The target is a YCII-related domain-containing protein from Bacillota, possibly a single domain of it: MKHYLVKFERTDLKRWKKYVVPHVLYLKKLIKQGHLIVSGPTVNARKDKKEAYLIFKVKNRNVLMTLLEKDPFWYKGLISNYTIEEWKPLFGNLDQLTNEEFNNE

The starting binder is a nanobody (VHH): QLQLVESGGGLVQPGGSLRLSCEASGFSLIRKWVYWYRQAPGKQRELVAFIYGNVYPEYADSVKGRFTISRDNAKNTVYLQMNSLRPEDTAIYYCVTDLETGGDFGVYWGKGTPVTVSS

Structure prediction before any mutation:
């Protein structure tokens, strides 16, 4: 299994809202399957584009591309640019990636 | 068993306000994506706003600045405050969330609450 750091960029700031529900469902499926480890948008996104990072755990880059192409944002043509880097996660605490605003319960 | 119930719709004059409520029973809305959709007569359903917890509200361009989505975790309820209402806001408003059932994820729709903006 290899880890990939993926960055998505979107410049179509209107159409993406039509596909957010199927996109979220797809990402939740990937998390349940153990393929997607964490995903989220950047905080300081420019007004003319939105960016997100995704960390995948998959066999190889071919498997990664197959999964990315099934994302509604991808096959609807909403990803204007992307980068993929193979990555070795050496340090971290995944429990601290949960949104702390929701952990007061 | 599992329920998602909208309320607060009605008839209002242009420029008026309404607050819609979406209350969940049998499951928690904490850490769930909650969406407000609307469907006007003869039109497709459209996304109005969504929230993931209190951190990530987003709005359709047509309602931005006029509508505010929020939540009350103690009441397991999500709200849509609709201000400066216009005739084009007339629609049935649906609360929608994503739920896991039988090992898959899907969407669960409320029955809707009608909103009419008319003189």
């Amino acid at each position: 299994m290899k880890h990939y750091l993926v960055k998505f960029e979107r410049t179509d700031l209107k159409r993406w809202k039509k596909y957010v529900v199927p996109h979220v469902l797809y990402l939740k499926k990937l998390i349940k399957q153990g393929h997607l480890i964490v995903s989220g948008p950047t905080v300081n996104a420019r007004k003319d584009k939105k960016e997100a990072y995704l960390i995948f755990k998959v066999k190889n880059r071919n498997v990664l591309m197959t999964l990315l192409e099934k994302d509604p944002f991808w096959y609807k043509g909403l990803i204007s640019n992307y980068t993929i880097e193979e990555w070795k996660p050496l340090f971290g605490n995944l429990d601290q990636l949960t949104n702390e605003e929701f952990n007061n319960e | 068993q599992l329920q998602l119930v909208e309320s607060g719709g009605g008839l209002v004059q242009p420029g008026g306000s309404l607050r819609l409520s979406c209350e969940a029973s049998g499951f928690s809305l904490i850490r769930k994506w909650v969406y407000w959709y609307r469907q006007a007569p003869g039109k497709q359903r459209e996304l109005v706003a969504f929230i993931y917890g209190n951190v990530y509200p987003e709005y359709a361009d047509s309602v931005k600045g006029r509508f505010t989505i929020s939540r009350d975790n103690a009441k397991n309820t999500v709200y849509l405050q609709m201000n400066s209402l216009r005739p084009e806001d007339t629609a049935i408003y649906y609360c929608v969330t994503d739920l896991e059932t039988g090992g898959d994820f899907g969407v669960y729709w409320g029955k809707g609450t009608p909103v009419t903006v008319s003189s």

The site on the target is largely helical. It combines hydrophobic Trp16, Val20, Val21, Val24 and Leu25 with positively charged Lys17, Lys28, Lys29 and Lys32. It also takes in Pro41 on a strand, helical Thr98 and Asn99, and loop residues Glu100, Glu101 and Phe102. Numbering is sequential along each chain and follows no antibody scheme. All structures and binding outcomes here are computational predictions, and none comes from an experiment.

## Trial 1: Ile30 to Arg, Trp33 to Phe, Val55 to Gly

For Ile30 to Arg, Trp33 to Phe and Val55 to Gly together, the predicted change in binding is an increase. The starting design cannot be placed reliably on the target. In the variant's CDR1, Phe33 rests against target Val24 and Lys28, while Arg30 finds no lasting partner. Gly55 in CDR2 just grazes target Phe102. This trial cannot divide the credit, and all three edits enter the baseline, the best design so far.

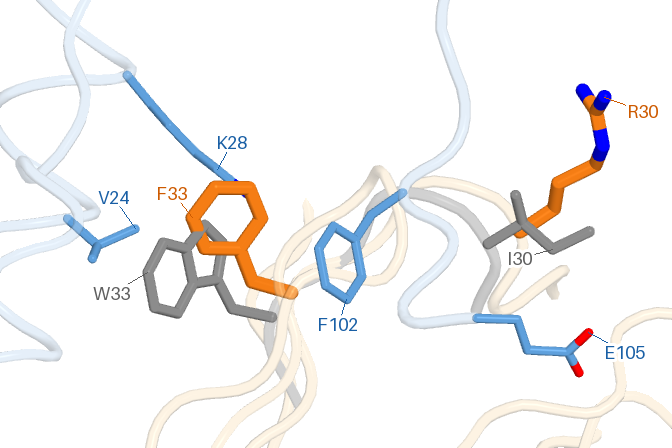
Trp33 to Phe and Ile30 to Arg, with old side chains in gray, new ones in orange, and target Val24, Lys28, Phe102 and Glu105 in blue. Each close-up shows one of several predicted models, with close polar atoms joined by dashes; the text counts only contacts that most of the models share.

## Trial 2: Arg31 to Gln

Our model suggests that Arg31 to Gln has little effect on recognition of the target. This CDR1 arginine hydrogen-bonds to the backbone of target Asn99, which glutamine only brushes. The bond seems dispensable in this pose, and the baseline keeps Arg31.

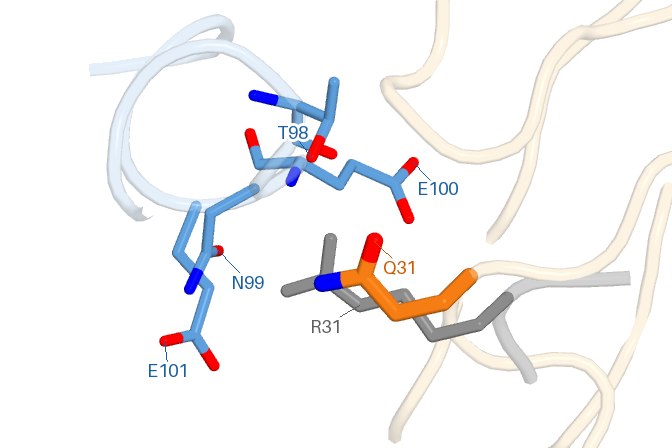
Arg31 to Gln beside target Thr98, Asn99, Glu100 and Glu101.

## Trial 3: Tyr52 to Phe

Against the baseline, Tyr52 to Phe is predicted to give a poorer binder. The CDR2 tyrosine makes only glancing contact with target Pro41, whereas phenylalanine, lacking the hydroxyl, settles against it. Closer packing does not explain the loss. Tyr52 stays.

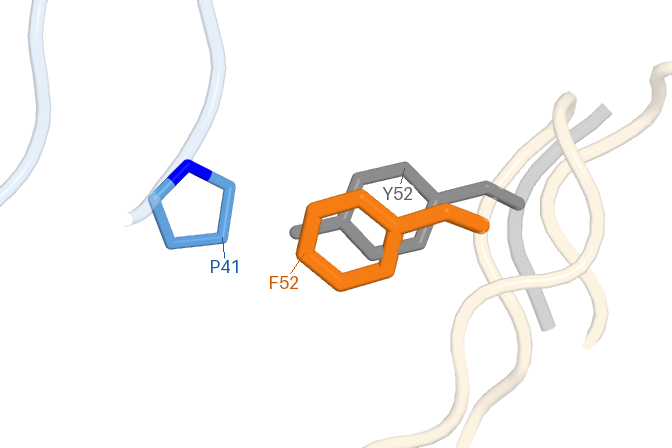
Tyr52 to Phe beside target Pro41.

## Trial 4: Phe105 to Trp

The Phe105 to Trp variant is set against the baseline, and its computed binding is inferior. Phe105 in CDR3 lies against target Lys28, but with tryptophan the binder has no dependable placement. The larger ring system may not fit there, so the baseline retains Phe105.

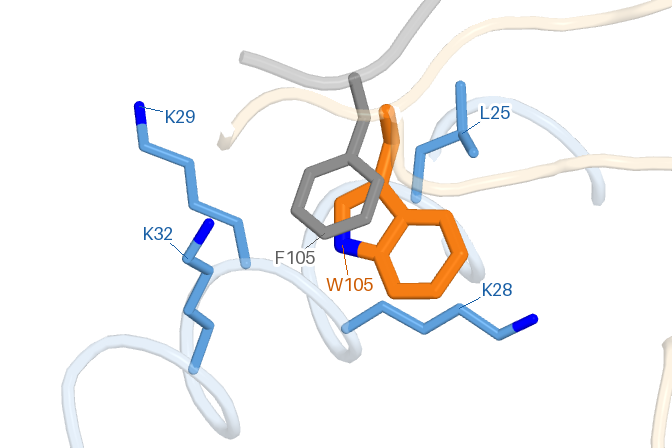
Phe105 to Trp with target Leu25, Lys28, Lys29 and Lys32.

## Trial 5: Val107 to Leu

Val107 to Leu registers an increase in predicted binding. Valine at this CDR3 position scarcely reaches target Val21 and Leu25, while leucine, a carbon longer, packs against both and plausibly covers the hydrophobic patch better.

The pose also shifts. Binder Leu47 moves from target Trp16 to Val21, and binder Asp104 gains packing and a salt bridge with target Lys29, so the benefit may extend beyond the edited position. Leu107 is carried forward.

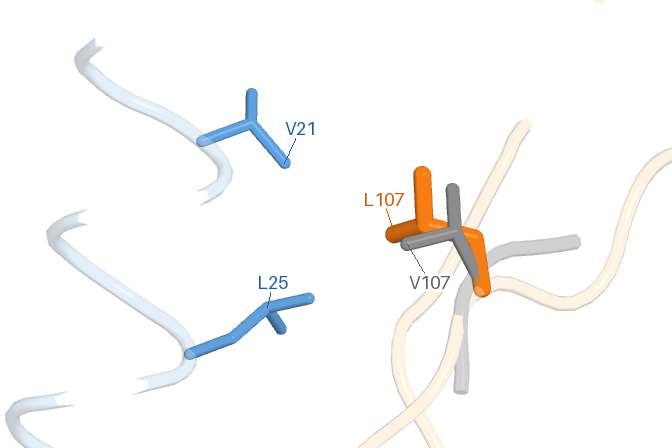
Val107 to Leu with target Val21 and Leu25.

## Trial 6: Arg31 to Tyr, Phe33 to Ile, Asn54 to Asp

Our model suggests that combining Arg31 to Tyr, Phe33 to Ile and Asn54 to Asp severely hinders recognition. In the baseline, Arg31 forms salt bridges with target Glu100 and Glu105 and packs against the latter. Phe33 sits on target Val24 and Lys28, and Asn54 skims target Asn103.

The variant yields no trustworthy pose. Removing a positive charge and adding a negative one near an acidic stretch could hurt, as could losing the aromatic ring, but the effects cannot be separated. None of the edits is kept.

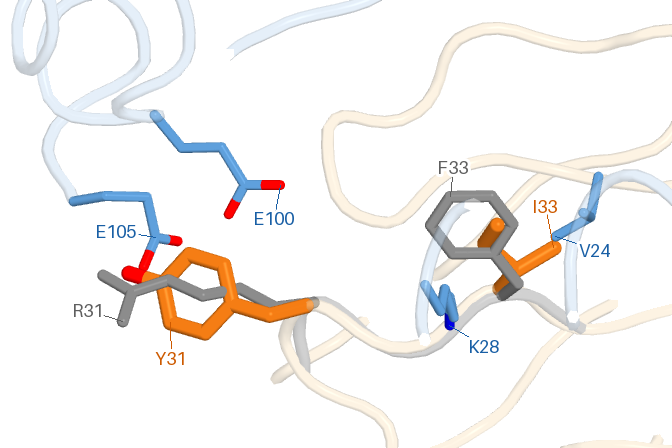
Arg31 to Tyr and Phe33 to Ile, with the variant overlaid on the earlier pose, near target Val24, Lys28, Glu100 and Glu105.

## Trial 7: Asn54 to Gly

Asn54 to Gly is predicted to leave a far poorer binder than the baseline. Although Asn54 only skims target Asn103, the glycine variant cannot be positioned with confidence. So light a contact does not explain the drop; glycine may instead make CDR2 too flexible. Asn54 remains.

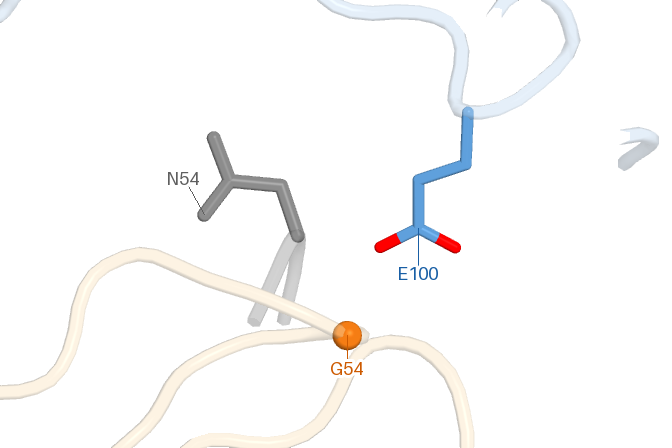
Asn54 to Gly, with the variant overlaid on the earlier pose, near target Glu100.

## Trial 8: Thr101 to Lys

Compared with the baseline, the Thr101 to Lys variant shows superior modelled binding. Neither side chain at this CDR3 position holds a steady contact with the target, so the contacts leave the gain unexplained. Lys101 joins the baseline.

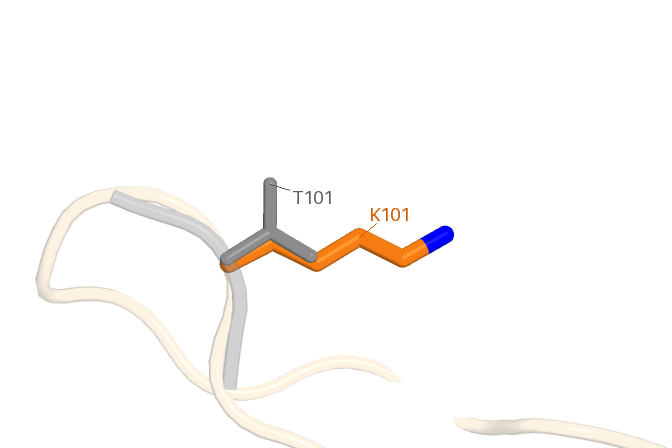
Thr101 to Lys, with no target residue close enough to draw.

## Trial 9: Gly106 to Thr

With Gly106 to Thr, predicted binding increases. Both residues lightly touch target Leu25, and binder Asp104 loses its packing against target Lys29. No added contact accounts for the gain, though threonine's more restricted backbone may steady CDR3. Thr106 is carried forward.

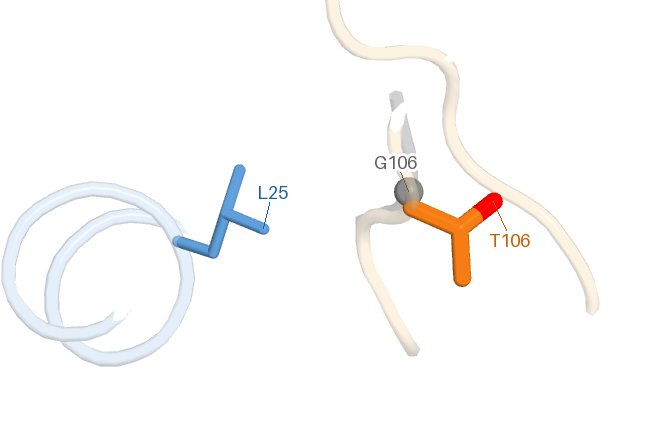
Gly106 to Thr beside target Leu25.

## Trial 10: Glu100 to Asp

Our model suggests that changing binder Glu100 to Asp leaves recognition about the same. The CDR3 glutamate both packs against target Lys32 and forms a salt bridge with it. The shorter aspartate keeps only the bridge, which suggests that charge matters more than length here. The baseline keeps Glu100.

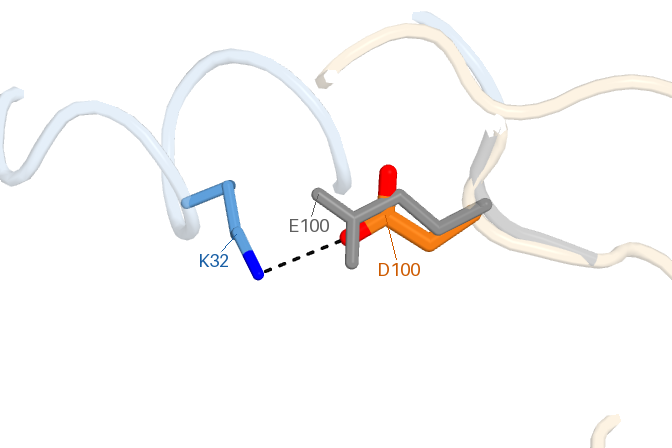
Binder Glu100 to Asp beside target Lys32.

## Trial 11: Asn54 to Gly

Against the current baseline, Asn54 to Gly is predicted to give a poorer binder. Asn54 now makes a backbone-to-backbone hydrogen bond with target Phe102. Glycine loses it and merely brushes target Asn99 and Glu100, although binder Arg31 gains a salt bridge with target Glu105. Glycine has the backbone atoms for that hydrogen bond, so the loss may reflect a change in loop shape. Asn54 stays again.

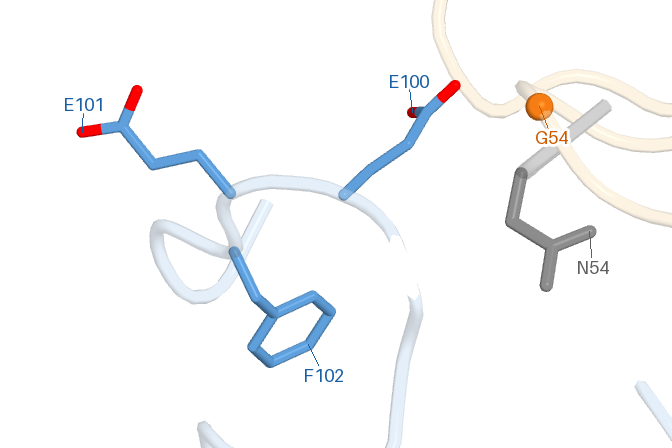
Asn54 to Gly with target Glu100, Glu101 and Phe102.

## Trial 12: Gly55 to Asp

Set against the baseline, the Gly55 to Asp variant has inferior computed binding. Glycine grazes target Phe102, whereas aspartate has no stable partner. The pose shifts, with binder Arg31 now packing against target Asn99 and binder Asp104 against target Lys29. Added bulk or charge may suit this part of CDR2 poorly, and the edit is dropped.

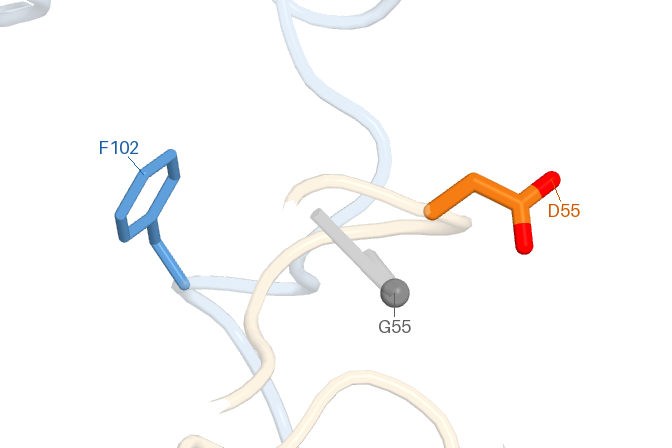
Gly55 to Asp beside target Phe102.

## Trial 13: Phe105 to Asp

The predicted change in binding for Phe105 to Asp is a large decrease. The ring lies across target Leu25, Lys28 and Lys29, and aspartate replaces that packing with salt bridges to target Lys28 and Lys32. Binder Glu100 also loses its packing against target Lys32, and binder Asp104 its salt bridge with target Lys29.

Lysine has a long hydrocarbon stem as well as a charged tip. Covering those stems and the nearby leucine appears to be worth more than extra charge pairs. Phe105 remains.

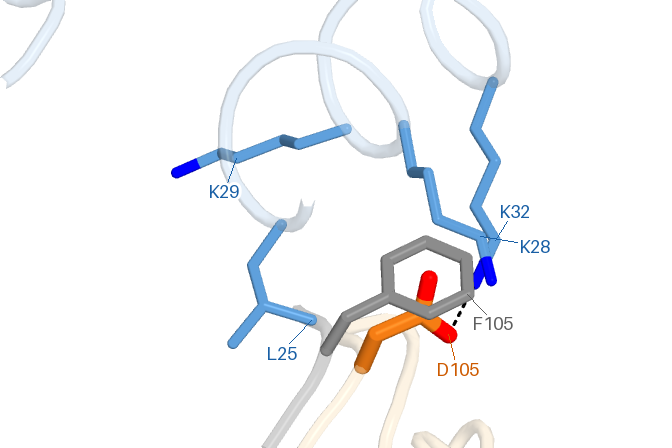
Phe105 to Asp with target Leu25, Lys28, Lys29 and Lys32.

## Trial 14: Asn54 to Gly, Gly55 to Thr, Thr106 to Ala

Our model suggests that Asn54 to Gly, Gly55 to Thr and Thr106 to Ala together greatly hinder recognition. The pose shifts, and none of the new residues keeps a steady contact. Position 54 loses its backbone bond to target Phe102, while positions 55 and 106 lose their light contacts with target Phe102 and Leu25, respectively. Asn54 to Gly is unfavorable alone, but each edit's share of this larger loss is unknown. The baseline is unchanged.

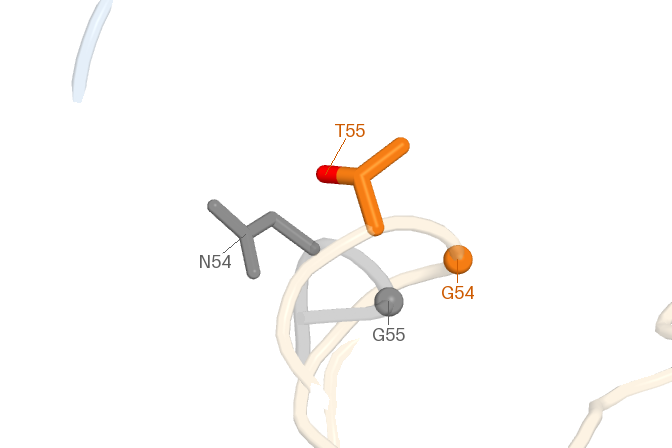
Asn54 to Gly and Gly55 to Thr, with the old binder overlaid on the new pose and no target residue close enough to draw.

## Trial 15: Phe33 to Trp

Phe33 to Trp, which restores the starting residue, is predicted to make a poorer binder than the baseline. Both rings rest on target Val24 and Lys28, so the contacts do not explain the difference, though the smaller ring may fit more comfortably. This isolates one edit from the first trial and supports Phe33 in the present baseline, where it stays.

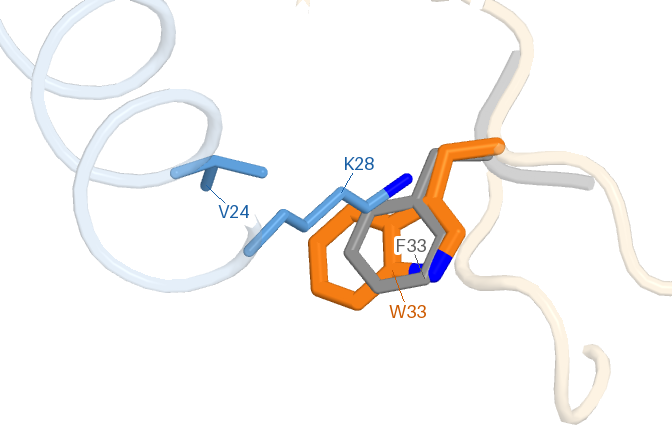
Phe33 to Trp with target Val24 and Lys28.

## Trial 16: Ser28 to Thr

The Ser28 to Thr variant is compared with the baseline, and its modelled binding is about the same. Neither residue at this CDR1 position engages the target consistently, so the added methyl group probably has little to act on. Ser28 is retained.

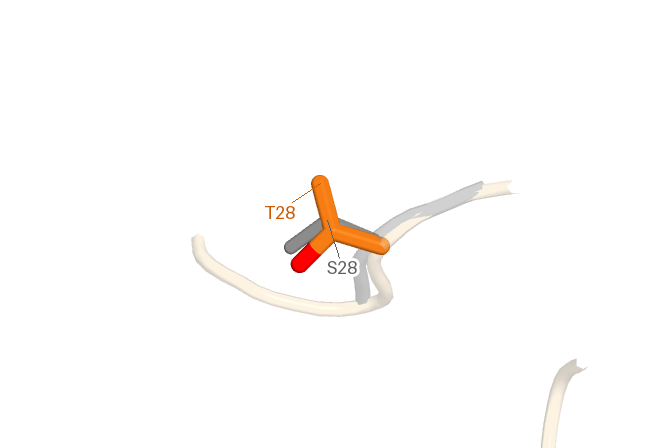
Ser28 to Thr, with no target residue close enough to draw.

## Trial 17: Tyr59 to Leu

For Tyr59 to Leu, there is essentially no predicted change in binding. Either side chain at this CDR2 position makes only marginal contact with target Trp16, suggesting that the aromatic ring adds little. Tyr59 stays.

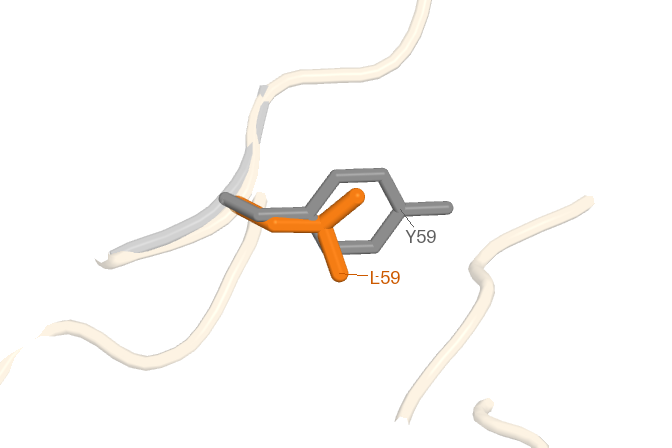
Tyr59 to Leu, with no target residue close enough to draw.

## The final design and what the predictions favor

The best design overall is the baseline reached in trial 9: QLQLVESGGGLVQPGGSLRLSCEASGFSLRRKFVYWYRQAPGKQRELVAFIYGNGYPEYADSVKGRFTISRDNAKNTVYLQMNSLRPEDTAIYYCVTDLEKGGDFTLYWGKGTPVTVSS

It carries Ile30 to Arg, Trp33 to Phe, Val55 to Gly, Thr101 to Lys, Gly106 to Thr and Val107 to Leu. Its predicted binding is far better than that of the start, and its interface is modelled with confidence.

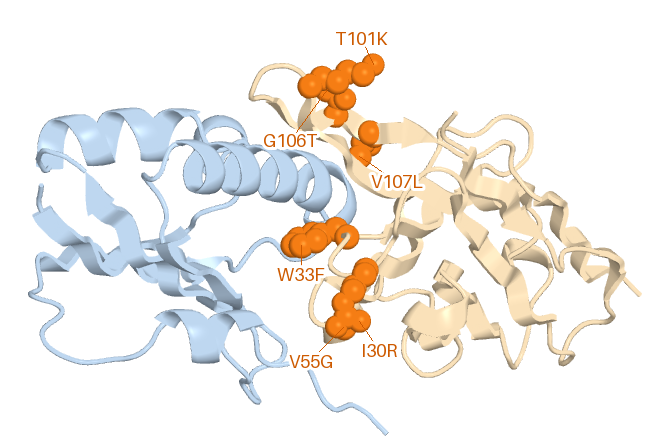
The whole final complex, with the target in pale blue, the binder in pale orange and side chains that differ from the start as orange spheres.

The predictions favor hydrophobic side chains of the right size along the target's helical face. Binder Phe33 covers target Val24 and Lys28, Phe105 covers target Leu25, Lys28 and Lys29, and Leu107 covers target Val21 and Leu25. Positions that no trial tests extend this surface: binder Tyr35, Tyr37 and Leu47 meet target Val21, Phe50 meets target Trp16 and Val20, and Glu58 rests on target Trp16.

Around that packing, the modelled interface pairs opposite charges. Binder Glu46, Asp98, Glu100 and Asp104 bridge to target Lys17, Lys28, Lys32 and Lys29, respectively, and either acid serves at binder position 100. Binder Arg31 pairs with target Glu101, although its partner varies and glutamine does about as well in an earlier baseline.

In CDR2, the predictions favor Tyr52, Asn54 and Gly55, with the Asn54 backbone bonded to target Phe102 and binder Tyr56 and Pro57 packed against that same residue. They also favor Lys101 and Thr106 in CDR3, for reasons the contacts do not reveal. The binder edits they argue against are tryptophan at 33 or 105, phenylalanine at 52, glycine at 54, aspartate at 55, and trading the ring at 105 for aspartate, even though it makes new salt bridges.